The binder covers an exposed β-strand edge on the acyl-CoA thioester hydrolase YbgC, along with the start of a neighbouring helix and the loops around them. It is a 94-residue minibinder. All structures and binding effects described here come from computation rather than experiment.

Target sequence: MSQPTSAESTLSVRVYYEDTDAGGVVFYANYLKFFERARTEWLRGLGVDQSRLAREDKRLFVVQGLDMAYRRPARLDDLLTIRSRVTRLGRASIHFAQRAERDGELLAEGQIQVCCVDSERMRPAGLPDFLRALLEFTQE

Starting binder: MSENLERAAREFRAVSGRYESDNYRLRLSARVEEDEDGEPYLLAVMELIDKRDGDALVSEYRFRTDNKFAILGQLLNVLEFAEELLEYFEEAAQ

Here is the predicted structure of the unmutated complex.
Amino acid sequence: MSQPTSAESTLSVRVYYEDTDAGGVVFYANYLKFFERARTEWLRGLGVDQSRLAREDKRLFVVQGLDMAYRRPARLDDLLTIRSRVTRLGRASIHFAQRAERDGELLAEGQIQVCCVDSERMRPAGLPDFLRALLEFTQE
Amino acid sequence: MSENLERAAREFRAVSGRYESDNYRLRLSARVEEDEDGEPYLLAVMELIDKRDGDALVSEYRFRTDNKFAILGQLLNVLEFAEELLEYFEEAAQ
């Protein structure tokens, strides 16, 4: 098989002082920020402008579910690779599998359910048709 | 032994009810569970509740770790995240 179909994306993140506690270890919550950045950059790479989506379509993405497992600490000046891929596409939701790695070593991983919501009522709303089509294309 | 994890679970549960805003409440819970190999880990859960929508569950955050040496620091980190989460949803609700 010479045609891999993985839709995995990567983002490199350097750990800075602001990301760590007094002992130089990355806060658990900062992995959520790294993962969110990776999802945002993945959407940006597809041409999706989330500010415009919110303004013109009244659609926002919020985390509806998150399940994180923390394995090993990351420390100041580590270069992390955040790997992300979509694992399921629902009517109003996008499910991600994301991992943070250092030199191939798994540090943290998560399953993240993102829900598209109506920004005025903050209730689930269907993915805009253009976005669903775009995401379905990348899933094959 | 899982005594450190059980203590951390109790401490996390003890602060439940401290995180509430005008429109939202965070419900905190935690327990020690076992993986497929019988090894213990802490499961900490935060549930974001919309008080104006019949206490509907908005989001569920599950944090799993077996790191016995960093548990106190990570609990404090989760509490800071909890405050930020409430602020975010209150601002979005405006």

The binder's third strand pairs with that edge, with Glu60, Arg62 and Arg64 making backbone hydrogen bonds to target Gln64, Leu66, Met68 and Tyr70. Its second helix runs alongside, from target Phe27 and Tyr28 at one end to target Val62 and Met122 at the other. Each step swaps binder residues in the baseline, the best design so far.

## Step 1: Arg13Glu and Asn77Ser

This pair of swaps ranks worse than the starting design. Position 13, in the first helix, has no stable contact either way. On the second helix, Ser77 still lies against target Phe27 but lacks asparagine's hydrogen bonds to the backbone of target Tyr28 and Ala29, plausibly the cost here.

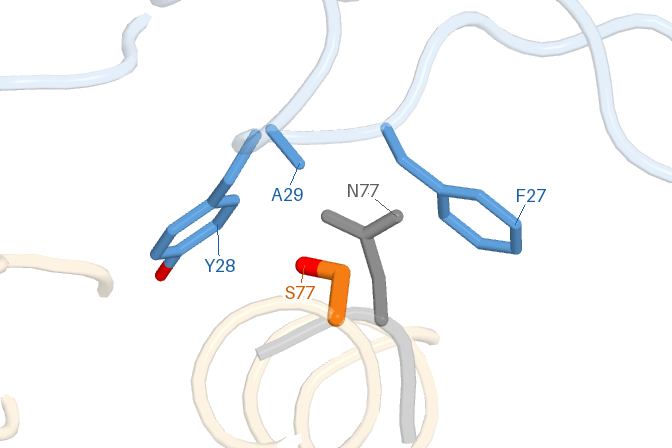
Asn77Ser, with the old side chain gray, the new one orange, and target Phe27, Tyr28 and Ala29 blue. Throughout, dashed lines are the polar contacts of just the one model drawn; the text follows the consensus of the predictions, so the two can differ.

## Step 2: Gln74Glu and Asn77Val

Together these swaps are predicted to impair binding severely. Both original helix residues hydrogen-bond to the target backbone around Tyr28. No reliable pose emerges, so I can only infer that trading two neutral amides for a charge and a branched hydrocarbon leaves that backbone poorly matched.

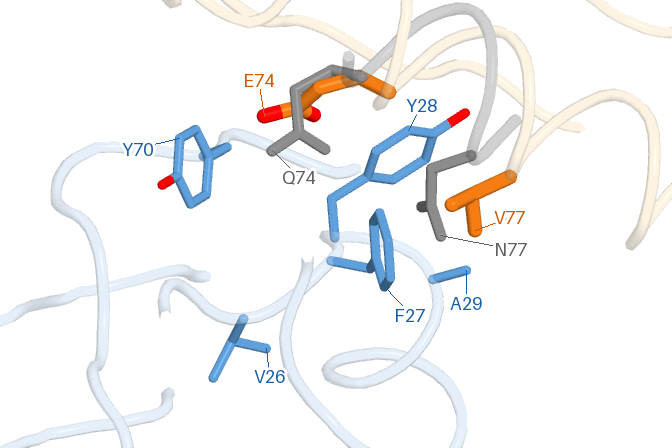
Gln74Glu and Asn77Val beside target Phe27, Tyr28 and Ala29.

## Step 3: Phe81His

Phe81His ranks about the same, and the baseline stays. Phenylalanine rests on target Ala29 and Leu32 from the second helix, whereas histidine only grazes them, suggesting that this packing contributes little.

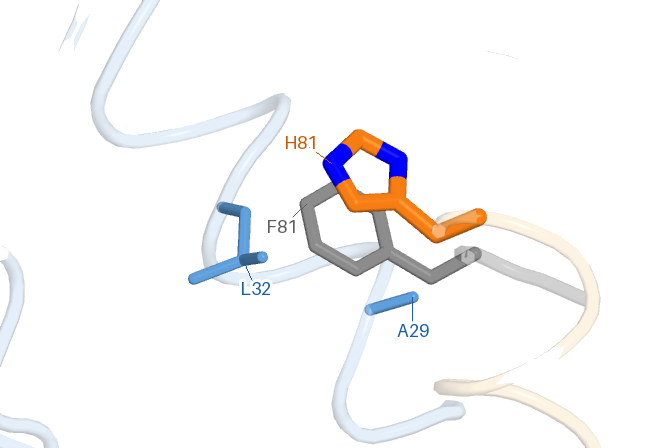
Phe81His with target Ala29 and Leu32.

## Step 4: Asn67Leu, Asn77Met and Tyr88Phe

The combination ranks worse. Loop residue Leu67 gains packing on target Tyr28, Arg71 and Arg72, and helix residue Phe88 on target Val62 and Met122, though binder Phe89 loses target Val62. Met77 keeps target Phe27 but forfeits the hydrogen bonds, which may outweigh the added hydrophobic contact.

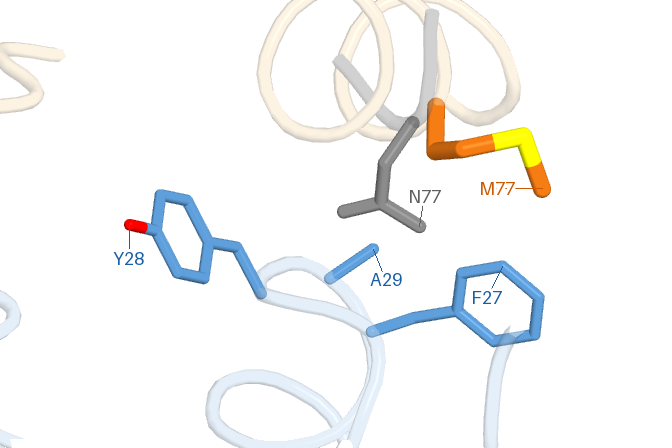
Asn77Met against target Phe27, Tyr28 and Ala29.

## Step 5: Glu60His

This strand swap is predicted to impair binding. Histidine preserves the pairing with target Gln64 and Leu66 and adds contact with target Gly65. Farther away, binder Thr65 and Gln74 lose their hydrogen bonds to target Tyr28. That may be the penalty, though the local contacts do not explain it.

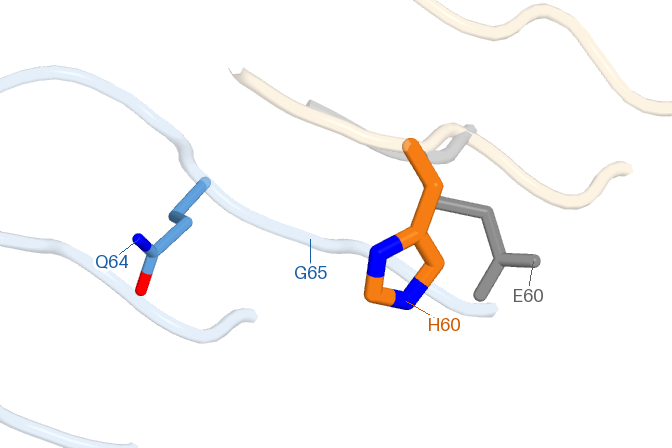
Glu60His next to target Gln64 and Gly65.

## Step 6: Phe63Val

With Phe63Val, the design ranks far worse. The ring reaches from the pairing strand to target Leu32 and Tyr70, and without it the binder cannot be placed confidently. Valine suits a strand but is probably too short to fill this hydrophobic space.

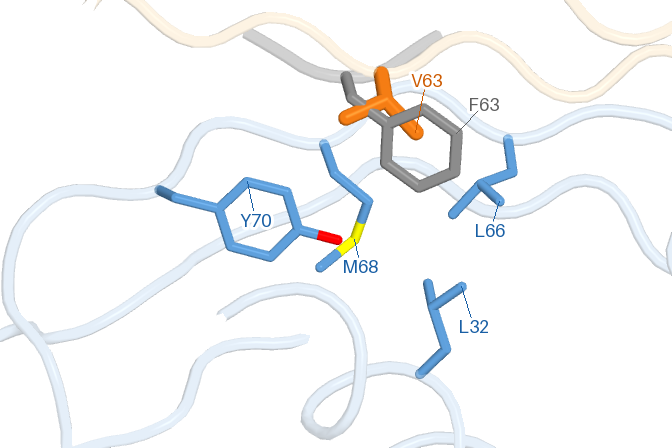
Phe63Val among target Leu32, Leu66, Met68 and Tyr70.

## Step 7: Asp66Pro

Asp66Pro is predicted to improve binding and enters the baseline. The aspartate, in the loop after the pairing strand, has no lasting contact; proline sits against target Tyr70. Binder Phe69 also settles onto target Tyr28, Tyr70 and Arg71, so proline may help both by packing and by restraining the loop.

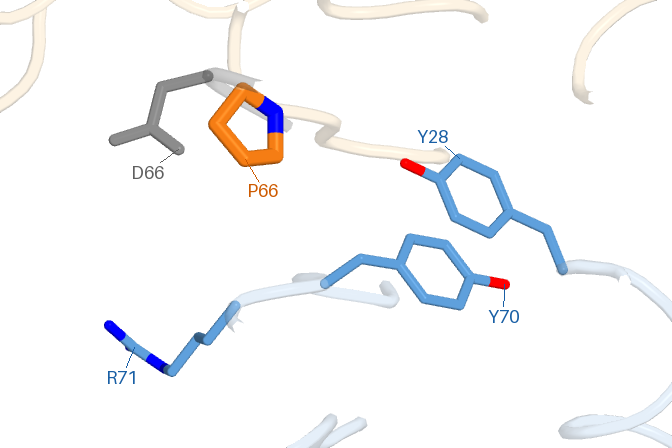
Asp66Pro near target Tyr28, Tyr70 and Arg71.

## Step 8: Asn77Ser, Val78Leu and Tyr88Phe

These helix swaps rank better, and all three carry forward. Ser77 does what asparagine does in this baseline, touching target Phe27 and bonding to the backbone of target Ala29. Leu78 reaches target Tyr28 and Ala29, where the shorter valine has no steady hold, and Phe88 firms up glancing contacts with target Val62 and Met122.

Binder Phe63 adds target Met68, while binder Phe69 leaves target Tyr28 and Tyr70. Unlike in step 1, serine keeps a hydrogen bond. The extra packing probably supplies the gain, but no swap is isolated.

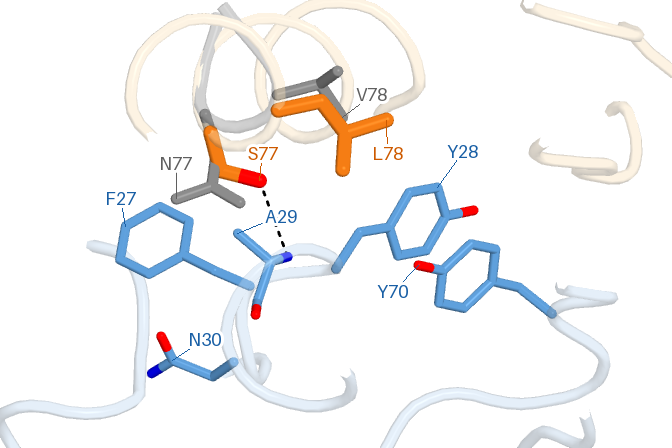
Asn77Ser and Val78Leu around target Phe27, Tyr28 and Ala29.

## Step 9: Arg64His and Ser77Val

The pair ranks far worse than the new baseline. His64 maintains the strand pairing but replaces the salt bridge to target Asp67 with a hydrogen bond. Val77 touches target Ala29 without a hydroxyl to bond to its backbone. Either polar loss could contribute.

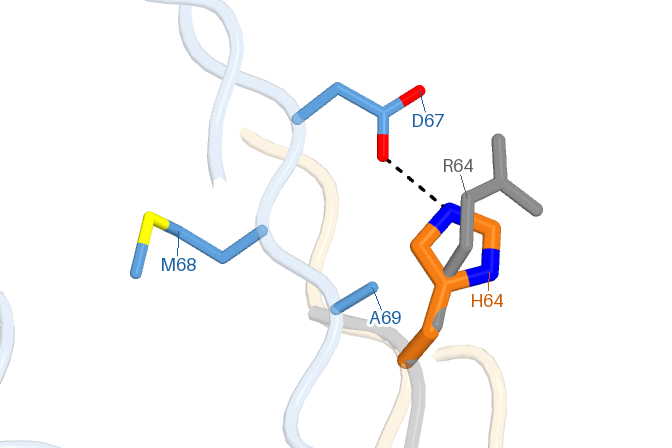
Arg64His across from target Asp67, Met68 and Ala69.

## Step 10: Phe69Lys and Phe81Tyr

These swaps are predicted to improve binding, and both are kept. Lys69 gives up the loop's contacts with target Arg71, Arg72 and Pro73, while Tyr81 retains target Leu32 and extends to target Lys33. The longer reach may help, as may a polar residue on an exposed loop; the effects cannot be separated.

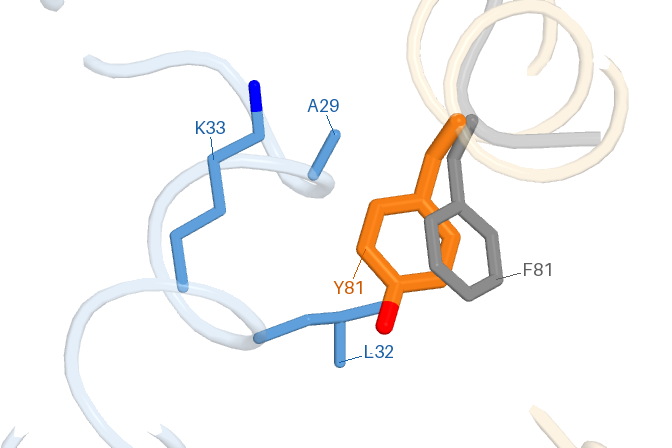
Phe81Tyr with target Ala29, Leu32 and Lys33.

## Step 11: Arg62Asp, Ser77Thr and Phe89Lys

This set ranks far worse and yields no trustworthy pose. Asp62 puts an acid where arginine forms a salt bridge with target Asp67, and Lys89 puts a charge where phenylalanine covers target Val62 and Met122. Both look unfavorable. Thr77 retains a hydroxyl, though its methyl might crowd the site near target Ala29.

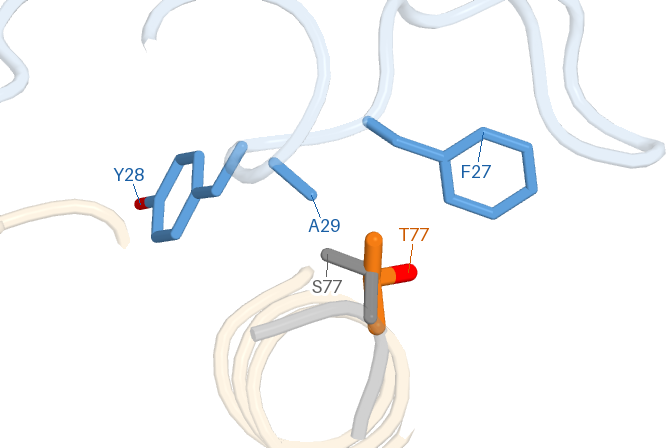
Ser77Thr laid onto the earlier design's pose, beside target Phe27, Tyr28 and Ala29.

## Step 12: Glu60Val, Tyr61His and Arg62Glu

Changing these consecutive strand residues is predicted to impair binding greatly. Their backbone pairing survives, and His61 still lies on target Val63 and Leu66. Glu62, however, faces target Asp67 with a like charge. Repulsion in place of a salt bridge is the likeliest cause, although binder Ser59 also loses its bond to target Val63.

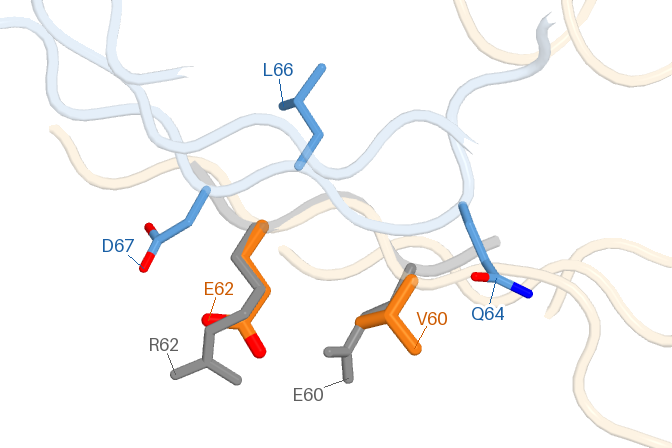
Arg62Glu and Glu60Val along target Gln64, Leu66 and Asp67.

## Step 13: Ser59Asp, Arg64Met and Thr65Phe

Here the design ranks far worse, with no dependable pose to inspect. Each original strand residue has a polar partner on the target: the Val63 backbone for Ser59, Asp67 for Arg64, and Tyr28 for Thr65. The replacements probably cannot reproduce those interactions.

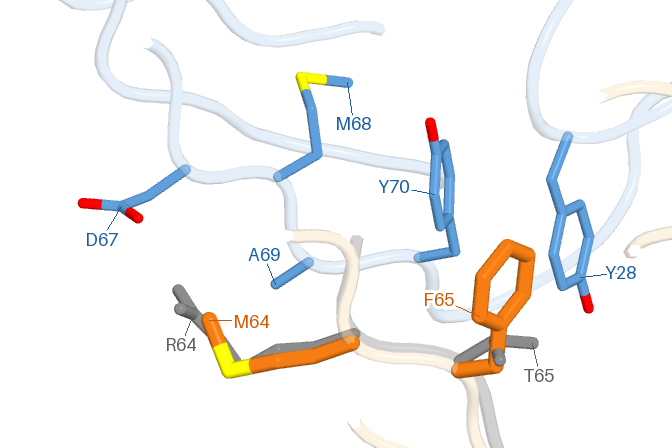
Arg64Met and Thr65Phe near target Tyr28, Asp67 and Tyr70.

## Step 14: Thr65Pro and Ala92Arg

The two swaps are predicted to impair binding sharply. Pro65 loses threonine's hold on target Tyr28, and Arg92, near the helix end, meets target Glu120 instead of Met122. The binder shifts, and its Arg62 loses the salt bridge to target Asp67. Proline, useful in the loop next door, may distort the strand here.

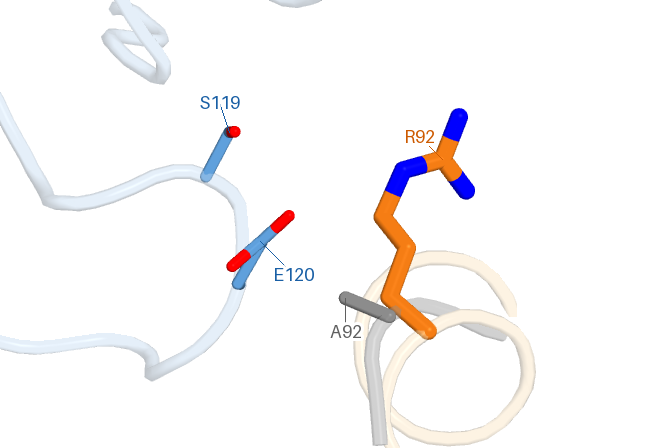
Ala92Arg by target Ser119 and Glu120, with the old binder laid onto the new pose.

## Step 15: Phe63Tyr

Phe63Tyr alone ranks far worse. Both rings contact target Leu32, Leu66, Met68 and Tyr70, but salt bridges disappear elsewhere, from binder Asp53 to target Arg123 and from binder Glu84 to target Lys33. I suspect the hydroxyl is costly to bury and disturbs how the binder sits.

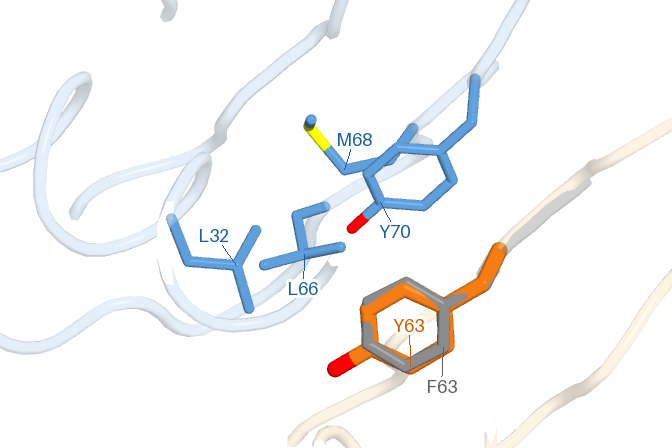
Phe63Tyr surrounded by target Leu32, Leu66, Met68 and Tyr70.

## Step 16: Gln74Leu and Ser77Ala

These helix swaps are predicted to impair binding strongly. Leu74 and Ala77 still touch target Tyr28 and Ala29, respectively, but the hydrogen bonds to the backbone of target Val26, Tyr28 and Ala29 are gone, as is binder Leu78's packing. Nonpolar contact appears a poor substitute here.

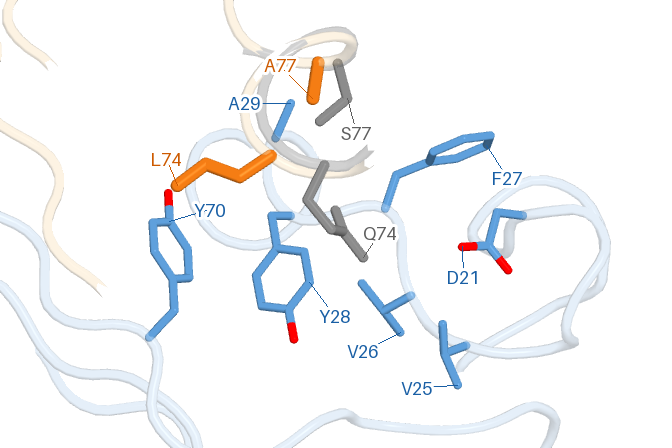
Gln74Leu and Ser77Ala facing target Val26, Phe27, Tyr28 and Ala29.

## Step 17: Asp53Tyr, Ser77Met and Tyr81Leu

The trio ranks far worse. Loop residue Tyr53 cannot make aspartate's salt bridge to target Arg123, and Met77 drops the bond to target Ala29. Leu81 only brushes target Leu32 and leaves target Lys33, which also loses binder Glu84. The penalty may be spread across these sites.

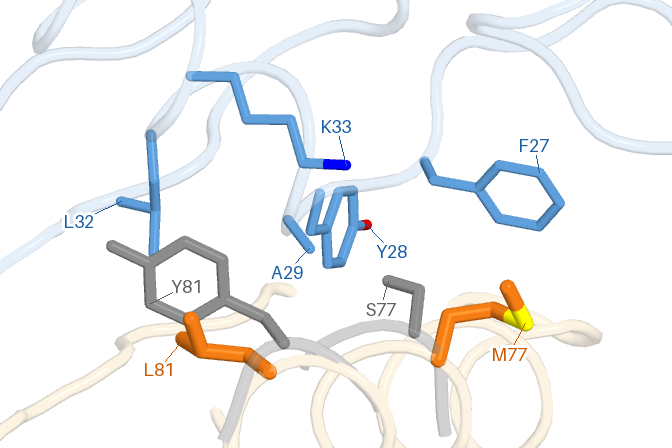
Ser77Met and Tyr81Leu with target Phe27, Ala29, Leu32 and Lys33.

## Step 18: Arg64Leu, Gln74Met and Phe89Tyr

This combination ranks far worse. Leu64 keeps the strand pairing without the salt bridge to target Asp67, and Met74 trades backbone hydrogen bonds for packing on target Tyr28, Ala29 and Tyr70. Tyr89 covers target Val62 and Met122 as before, so the lost polar contacts are the likelier explanation.

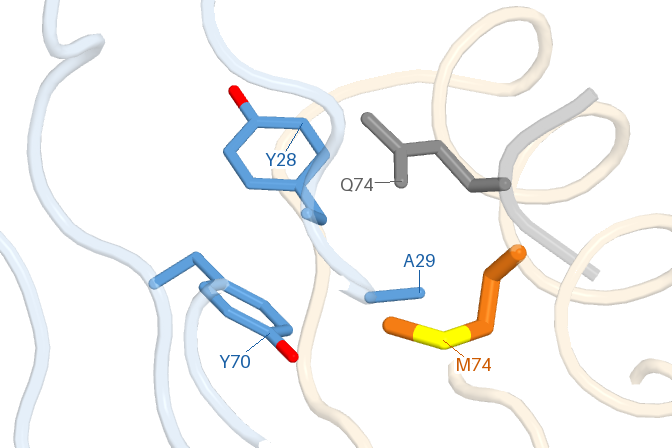
Gln74Met near target Tyr28, Ala29 and Tyr70, with the old binder laid onto the new pose.

## The resulting design

The best design is the baseline from step 10, carrying Asp66Pro, Phe69Lys, Asn77Ser, Val78Leu, Phe81Tyr and Tyr88Phe. It ranks far better than the start, and its interface is predicted with confidence.

Final binder: MSENLERAAREFRAVSGRYESDNYRLRLSARVEEDEDGEPYLLAVMELIDKRDGDALVSEYRFRTPNKKAILGQLLSLLEYAEELLEFFEEAAQ

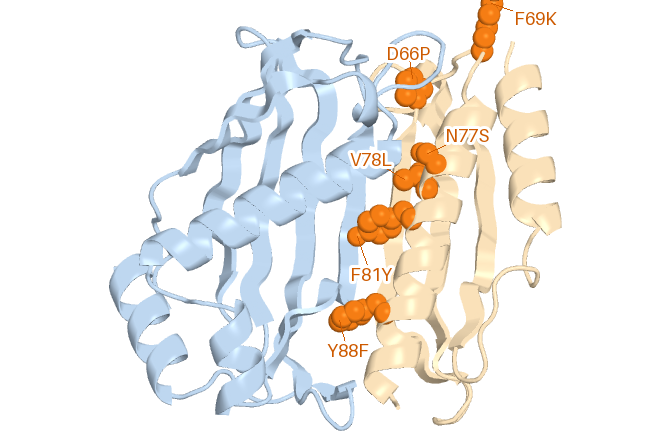
The whole final complex, with the target pale blue, the binder pale orange, and side chains that differ from the start as orange spheres.

## What this target wants

The predictions favor a binder strand paired with YbgC's exposed edge, with Phe63 filling the space among target Leu32, Leu66, Met68 and Tyr70. Single swaps argue against both shrinking it to valine and adding a hydroxyl. Around it, the favored binder keeps Arg62 and Arg64 opposite target Asp67, small hydroxyl residues at 59 and 65, glutamate over histidine at 60, and proline in the loop at 66.

On the binder's second helix, the predictions favor Gln74 and a compact hydrogen-bonding residue at 77, serine or asparagine depending on context, against the target backbone from Val26 to Ala29. Leu78 and Tyr81 add packing nearby, while Phe89 and Ala92 cover the patch formed by target Val62 and Met122; binder Phe88 touches it less consistently. Binder Asp53 and Glu84 complement target Arg123 and Lys33.

Much of this rests on combined swaps, so individual roles remain inferences. The changes to avoid, on these predictions, are an acid facing target Asp67, proline at binder position 65, and nonpolar replacements at 64, 74 or 77, even when they bring extra packing.